# Side-chain changes in a nanobody against a DNA polymerase V subunit

The target is the autoproteolytic subunit of bacterial translesion error-prone DNA polymerase V.

Target sequence: MAVGALACARHRLPLAGEAVPAGFPSPAEEYLERPLDLNEYVAPRPEATFFVRVSGDSMIGAGIHHGDLLVVDRSQEPRPGNVVIALVDGEFTVKRLVREGEGLVLAPENEAYAPIALTPETEFSVWGVVRHVVHRV

Starting nanobody, numbered sequentially: QVQLQESGGGLVQAGGSLRLSCAASGFTVSGSNMGWYRQAPGKEREFVAAIIFLDVTKYADSVKGRFTISRDNAKNTVYLQMNSLKPEDTAVYYCAAKLLIGGRFGTYWGQGTQVTVSS

Computed backbone of the complex, before any changes:
């Protein structure tokens, strides 16, 4: 798995205060009252934040597509409902953590894929919690 | 260095209770597959109970309803509460952790604690 660590540089960039109209205004000096530092927005704990490239399509129902960049927090304890990166039987996977009855399941967001039951017999480790997806258009 | 230290064993009358503790170091119990196993003289080591993250548990049929596995993440410790003890529960009890270290899963064992249940 290729993993990128967040560089802790601060860059405040313009944030538009309104919906983008047709004939978008000149971008040169037009930032509004609230400049945005993307690192602060996506990574409140930058020392625990990593970037991971998505391969495959098991999570398309969650808006995660092949080639997307995931922003992953390794300090956050996983909870049901989170999308996680886990190592299962020697392979990394991106799935939704779901509590089903007394048990836990790593659920895909794509019906072509099967869920993975998490039991004491399963060799698995949760690597991190996905906080954001960066999707290039 | 992974280390597991069991404590809390001893002699108890049938019908009594004990709580075993397993203090862990070198890893955190909160994200780990932790378990208890036991070995009676002349028998194979057998599964007793396990807990994974979010407190998903499994028990051997012989202890279900009598034993409870739990953990205290702040103390990095796993517990086995043993109630309604029977002479058949007499064994050395081992704490185990199934961990991913250096890209390989492995099972790590404590030294064991003796539990003796007298009639």
């Amino acid at each position: 798995m290729a993993v990128g660590a967040l560089a802790c540089a601060r860059h405040r960039l313009p944030l538009a205060g309104e919906a983008v109209p047709a004939g978008f205004p000149s971008p040169a000096e037009e930032y509004l009252e609230r400049p945005l530092d993307l690192n602060e927005y996506v990574a409140p704990r930058p020392e625990a934040t990593f970037f991971v490239r998505v391969s495959g399509d098991s999570m398309i129902g969650a808006g995660i597509h092949h080639g997307d960049l995931l922003v992953v927090d390794r300090s956050q304890e996983p909870r049901p409902g989170n999308v996680v990166i886990a190592l299962v039987d020697g392979e990394f996977t991106v799935k939704r953590l779901v509590r089903e009855g007394e048990g836990l399941v790593l659920a895909p967001e794509n019906e072509a894929y099967a869920p993975i039951a998490l039991t004491p017999e399963t060799e698995f480790s949760v690597w991190g919690v996905v906080r954001h997806v960066v999707h290039r258009v | 260095q992974v280390q597991l230290q069991e404590s809390g064993g001893g002699l108890v009358q049938a019908g009594g209770s004990l709580r075993l503790s397993c203090a862990a170091s070198g890893f955190t119990v909160s994200g780990s597959n932790m378990g208890w196993y036991r070995q009676a003289p002349g028998k194979e080591r057998e599964f007793v109970a396990a807990i994974i993250f979010l407190d998903v548990t499994k028990y051997a049929d012989s202890v279900k309803g009598r034993f409870t596995i739990s953990r205290d993440n702040a103390k990095n410790t796993v517990y086995l509460q043993m109630n309604s003890l029977k002479p058949e529960d007499t064994a050395v009890y081992y704490c185990a952790a199934k961990l991913l270290i250096g890209g390989r899963f492995g099972t790590y064992w404590g030294q064991g604690t003796q539990v003796t249940v007298s009639s």

All structures and effects described here come from computation, not from experiment.

## Step 1: N33M, F53Y, K58S

Binder N33 hydrogen-bonds to the target's P120 backbone, F53 sits among nonpolar target residues including L97 and F124, and K58 pairs with target E121. What follows from N33M, F53Y and K58S?

Prediction: The modelled interface deteriorates, so the start remains the incumbent, the best design so far. No reliable pose emerges to show which change is responsible.

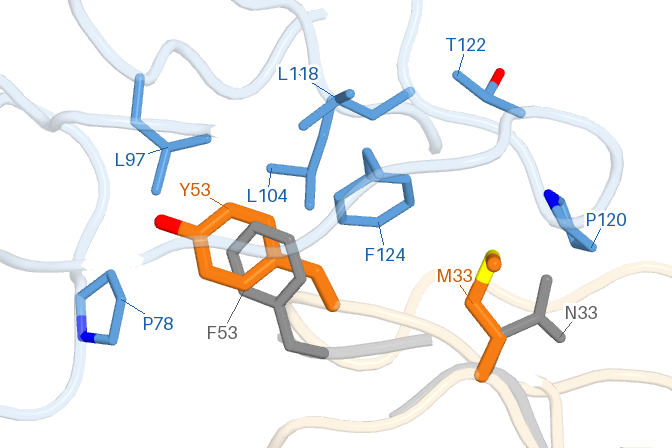
F53Y and N33M on the earlier pose near target L97, P120 and F124, with old side chains gray, new ones orange and target residues blue. Here and below, any dashes link polar atoms that lie close in one sampled model; the text follows the consensus of the predictions, so the two can differ.

## Step 2: V56I, K58R

In CDR2, V56 touches target G103 and L104, while K58 meets target P120 and E121. How do V56I and K58R fare?

Prediction: By the model, this variant is less likely to bind. Both changes conserve chemical character, and the uncertain pose leaves the loss unexplained.

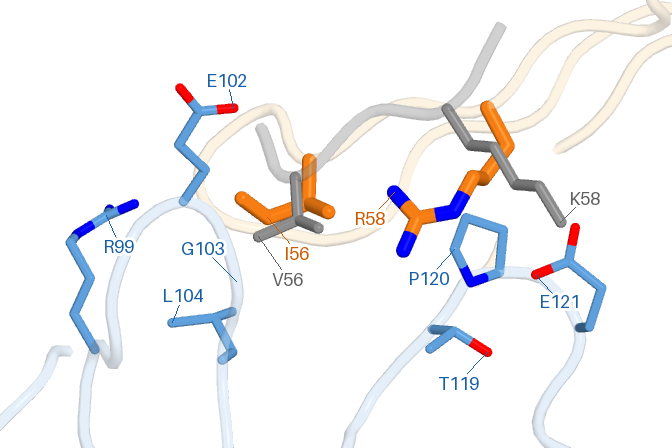
V56I and K58R beside target G103, L104, P120 and E121.

## Step 3: S30Y

S30 in CDR1 has no lasting contact with the target. What does a tyrosine do here?

Prediction: Binding becomes less likely in the model. The ring may be too bulky, but there is no dependable pose to confirm this.

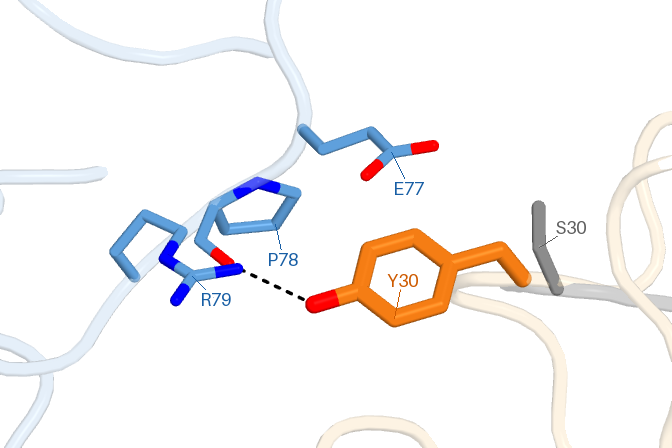
S30Y near target E77, P78 and R79.

## Step 4: K58F

Binder K58 lies against target P120 and forms a salt bridge with E121. What happens when phenylalanine replaces it?

Prediction: The modelled interface improves greatly, and K58F is carried forward. F58 rests on target T119 and P120. A flat ring against proline probably outweighs the lost salt bridge and a lost backbone hydrogen bond from binder L54 to target R99.

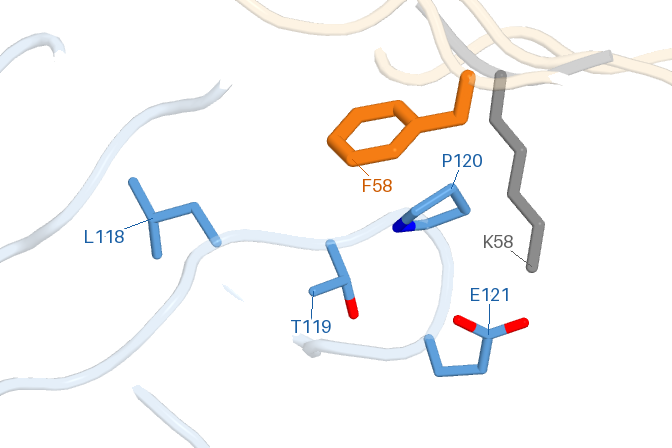
K58F alongside target T119, P120 and E121.

## Step 5: S30D, F53L, F58Y

Binder S30 has no steady partner, F53 contacts target P78, L97, L104 and F124, and F58 covers target T119 and P120. What is the effect of S30D, F53L and F58Y?

Prediction: The variant is more likely to bind, by the model, and becomes the incumbent. L53 keeps those nonpolar partners, Y58 adds a hydrogen bond to the target's L118 backbone, and binder L54 now reaches target R79. D30 sits near the like-charged target E77. No single change can be credited.

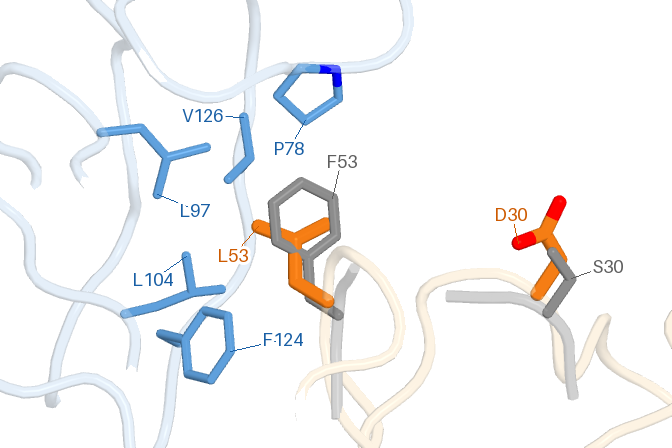
F53L and S30D, with target P78, L97, L104 and F124.

## Step 6: L54D

L54 in CDR2 leans on target R79, P80 and L104. How does aspartate compare?

Prediction: The modelled interface deteriorates. D54 gains a salt bridge and a backbone hydrogen bond to target R99 but loses R79 and L104. Nonpolar coverage seems to be worth more here than a charge pair.

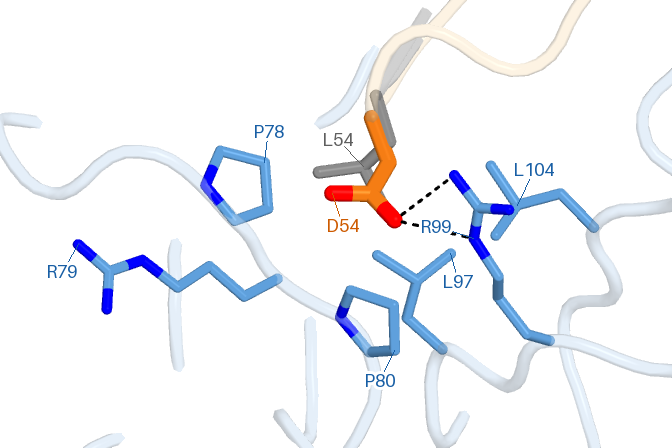
L54D among target R79, P80, R99 and L104.

## Step 7: L54F, Y58H, K98L

Binder L54 touches target R79, P80 and L104, while Y58 and K98 hydrogen-bond to the target backbone at L118 and P120, respectively. What do L54F, Y58H and K98L bring?

Prediction: The model finds binding far less likely and cannot place the nanobody with confidence. Leucine lacks the hydrogen-bonding amine of K98, though any of the changes could be responsible.

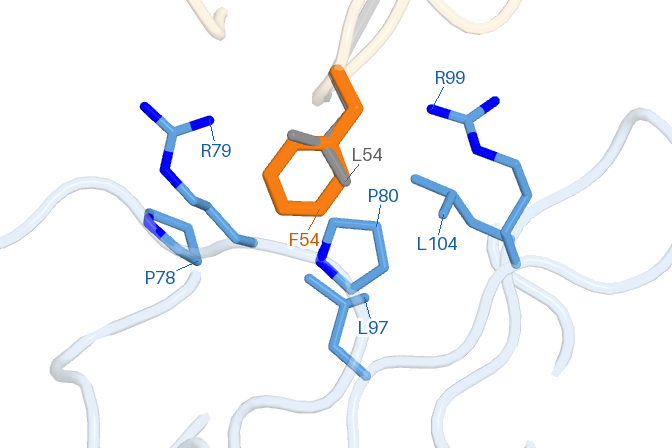
L54F laid onto the earlier pose, near target R79, P80 and L104.

## Step 8: S32K, Y58F

S32 in CDR1 makes no steady contact, and binder Y58 lies on target T119 and P120 while bonding to the L118 backbone. Where do S32K and Y58F lead?

Prediction: The modelled interface improves, and both changes enter the incumbent. F58 keeps T119 and P120, so the hydroxyl appears dispensable. K32 finds no steady partner, and the contacts do not explain the gain.

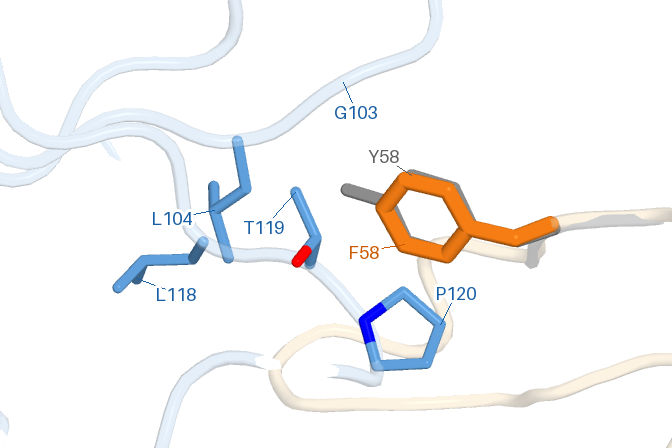
Y58F beside target L118, T119 and P120.

## Step 9: L53G, V56I, L100R

Binder L53 nestles among target P78, L97, L104 and F124, V56 meets target G103 and L104, and L100 in CDR3 touches target L87 and S125. What comes of L53G, V56I and L100R?

Prediction: The modelled interface deteriorates sharply, and the pose shifts. G53 only grazes target F124, I56 meets target L104 and F124, and R100 forms a salt bridge with target E123. Removing leucine from the hydrophobic patch is a plausible cause, though it is not tested alone.

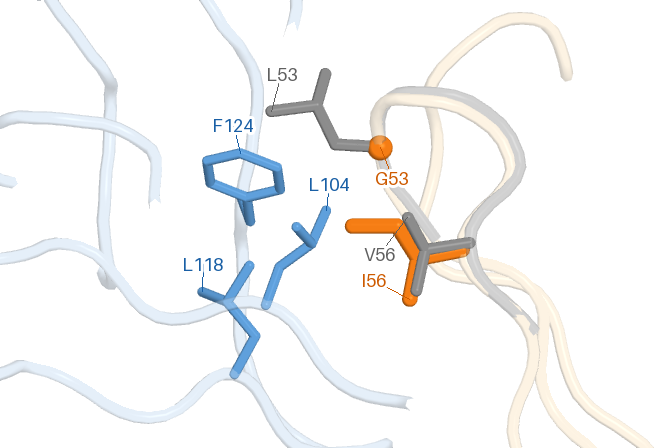
V56I and L53G near target L104, L118 and F124, with the old binder laid onto the new pose.

## Step 10: V56I, F58R

Binder V56 adjoins target G103 and L104, and F58 covers target T119 and P120. How does V56I with F58R compare?

Prediction: This pair is much less likely to bind, by the model. I56 loses target G103, and R58 trades target T119 for a salt bridge with E121. The result echoes the preference for a ring over a charge in step 4, although V56I may contribute.

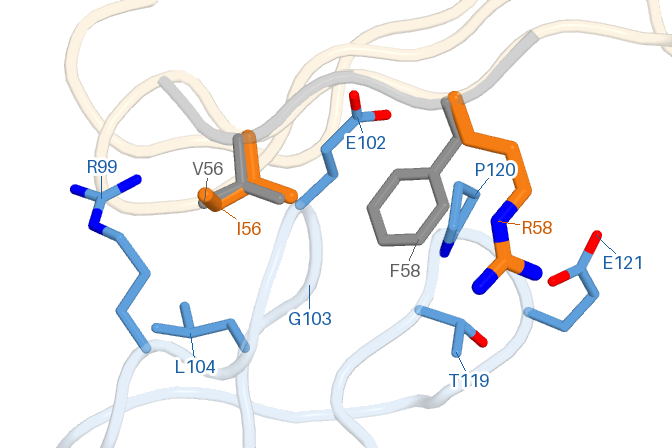
V56I and F58R with target G103, L104, T119, P120 and E121.

## Step 11: D30S

Binder D30 lies close to target E77, another negative charge. What does a return to serine do?

Prediction: The modelled interface is essentially unchanged, and the incumbent keeps D30. S30 has no steady contact, and any repulsion it relieves is probably weak.

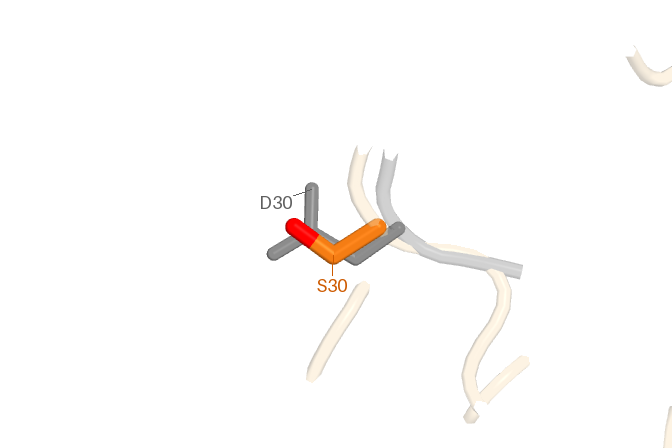
D30S, with no target residue close enough to draw.

## Step 12: F58M

The ring of binder F58 rests against target T119 and P120. What happens with methionine?

Prediction: By the model, binding is far less likely. M58 touches the same residues, but hydrogen bonds vanish from binder N33 and K98 to target P120, and from binder L54 to target R99. The rigid ring may hold the surfaces in register as a flexible chain cannot.

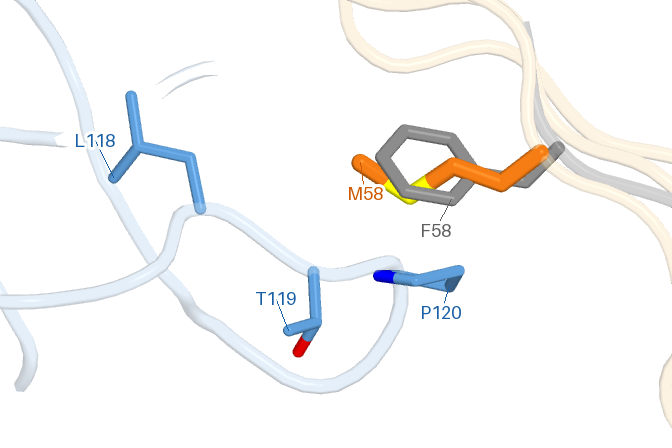
F58M next to target L118, T119 and P120.

## Step 13: N33M, F58I, F105K

Binder N33 bonds to the target's P120 backbone, F58 contacts target T119 and P120, and F105 in CDR3 spans target L87, E123, F124 and S125. How do N33M, F58I and F105K fare?

Prediction: The modelled interface deteriorates badly, with no trustworthy pose. A hydrogen-bonding amide and both rings go at once, so their shares in the loss are unknown.

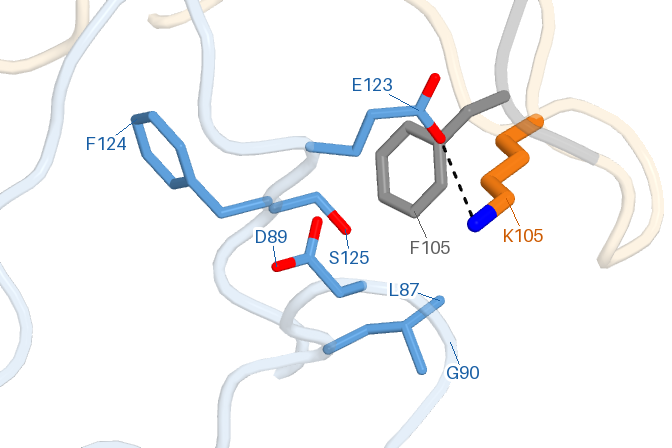
F105K near target L87, E123, F124 and S125.

## Step 14: L54E, F58I, L100Q

Binder L54 now contacts target R79, P80, L97 and L104, F58 meets target T119 and P120, and L100 touches target L87 and S125. What follows from L54E, F58I and L100Q?

Prediction: The variant is far less likely to bind in the model, and its placement is unresolved. Polar groups probably suit these leucine sites poorly, and losing the ring may add to the cost.

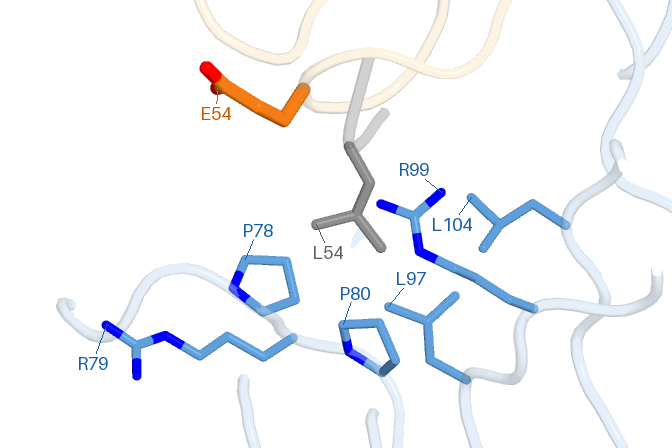
L54E laid onto the earlier pose, among target P80, L97, R99 and L104.

## Step 15: L54Q, K98Y

Besides its nonpolar contacts, binder L54 bonds through its backbone to target R99, while K98 in CDR3 bonds to the target's P120 backbone. What do L54Q and K98Y do?

Prediction: A large deterioration of the modelled interface follows, and no pose is convincing. Added polarity at 54, the loss of lysine's hydrogen bond, or both could account for it.

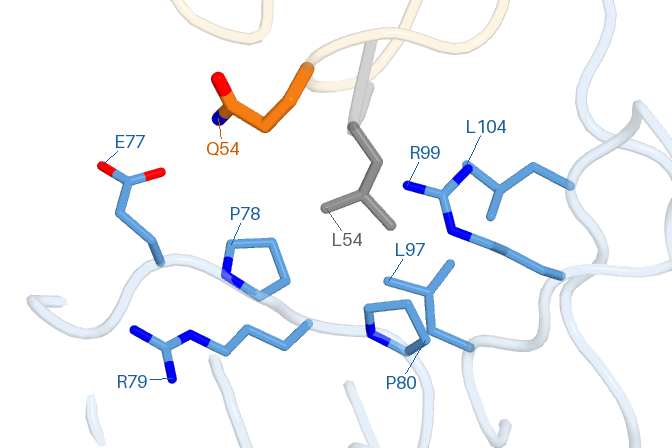
L54Q laid onto the earlier pose, near target R79, P80, L97 and R99.

## Step 16: I52Y

I52 in CDR2 presses against target L118 and F124. How does tyrosine compare?

Prediction: Binding is much less likely, by the model. Y52 hydrogen-bonds to the target backbone at T119 and P120 but leaves L118 and F124. Binder N33 switches its bond from target P120 to F124, while A50 loses target P120 and L54 loses target L104. The larger side chain seems to displace its neighbours.

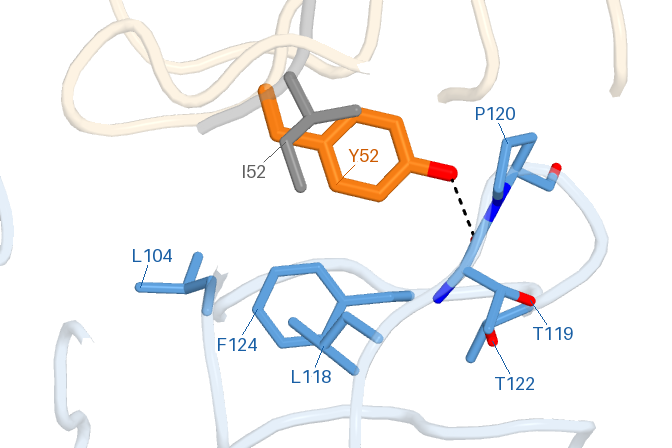
I52Y with target L118, T119, P120 and F124.

## The resulting design

The best design is the incumbent from step 8, carrying S30D, S32K, F53L and K58F. Its interface is confidently predicted, and by the model it is far more likely to bind than the start.

Final sequence: QVQLQESGGGLVQAGGSLRLSCAASGFTVDGKNMGWYRQAPGKEREFVAAIILLDVTFYADSVKGRFTISRDNAKNTVYLQMNSLKPEDTAVYYCAAKLLIGGRFGTYWGQGTQVTVSS

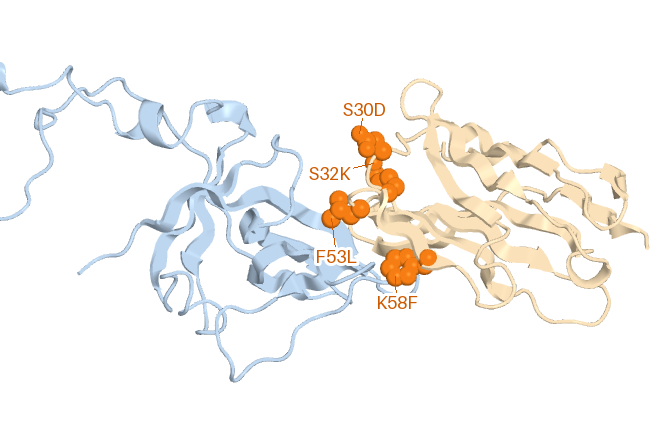
The whole final complex, with the target pale blue, the binder pale orange and side chains that differ from the start as orange spheres.

## What this target wants from a binder

The predictions favor a largely nonpolar CDR2. The clearest preference is for phenylalanine at 58, against target T119 and P120. Tyrosine is accommodated there, while lysine and methionine fare far worse. Aliphatic side chains at binder 52, 53, 54 and 56 cover the patch around target L97, L104, L118 and F124.

In the favored model, binder N33 and K98 hydrogen-bond to the target's P120 backbone, and the hydrophobic L100 and F105 cover target L87 and S125. These positions change only in combinations, so their individual importance is less certain. Binder position 30 accepts serine or aspartate.

The predictions argue against tyrosine at 30 or 52 and aspartate at 54. More broadly, they disfavor giving up nonpolar contact to gain a salt bridge or a hydrogen bond.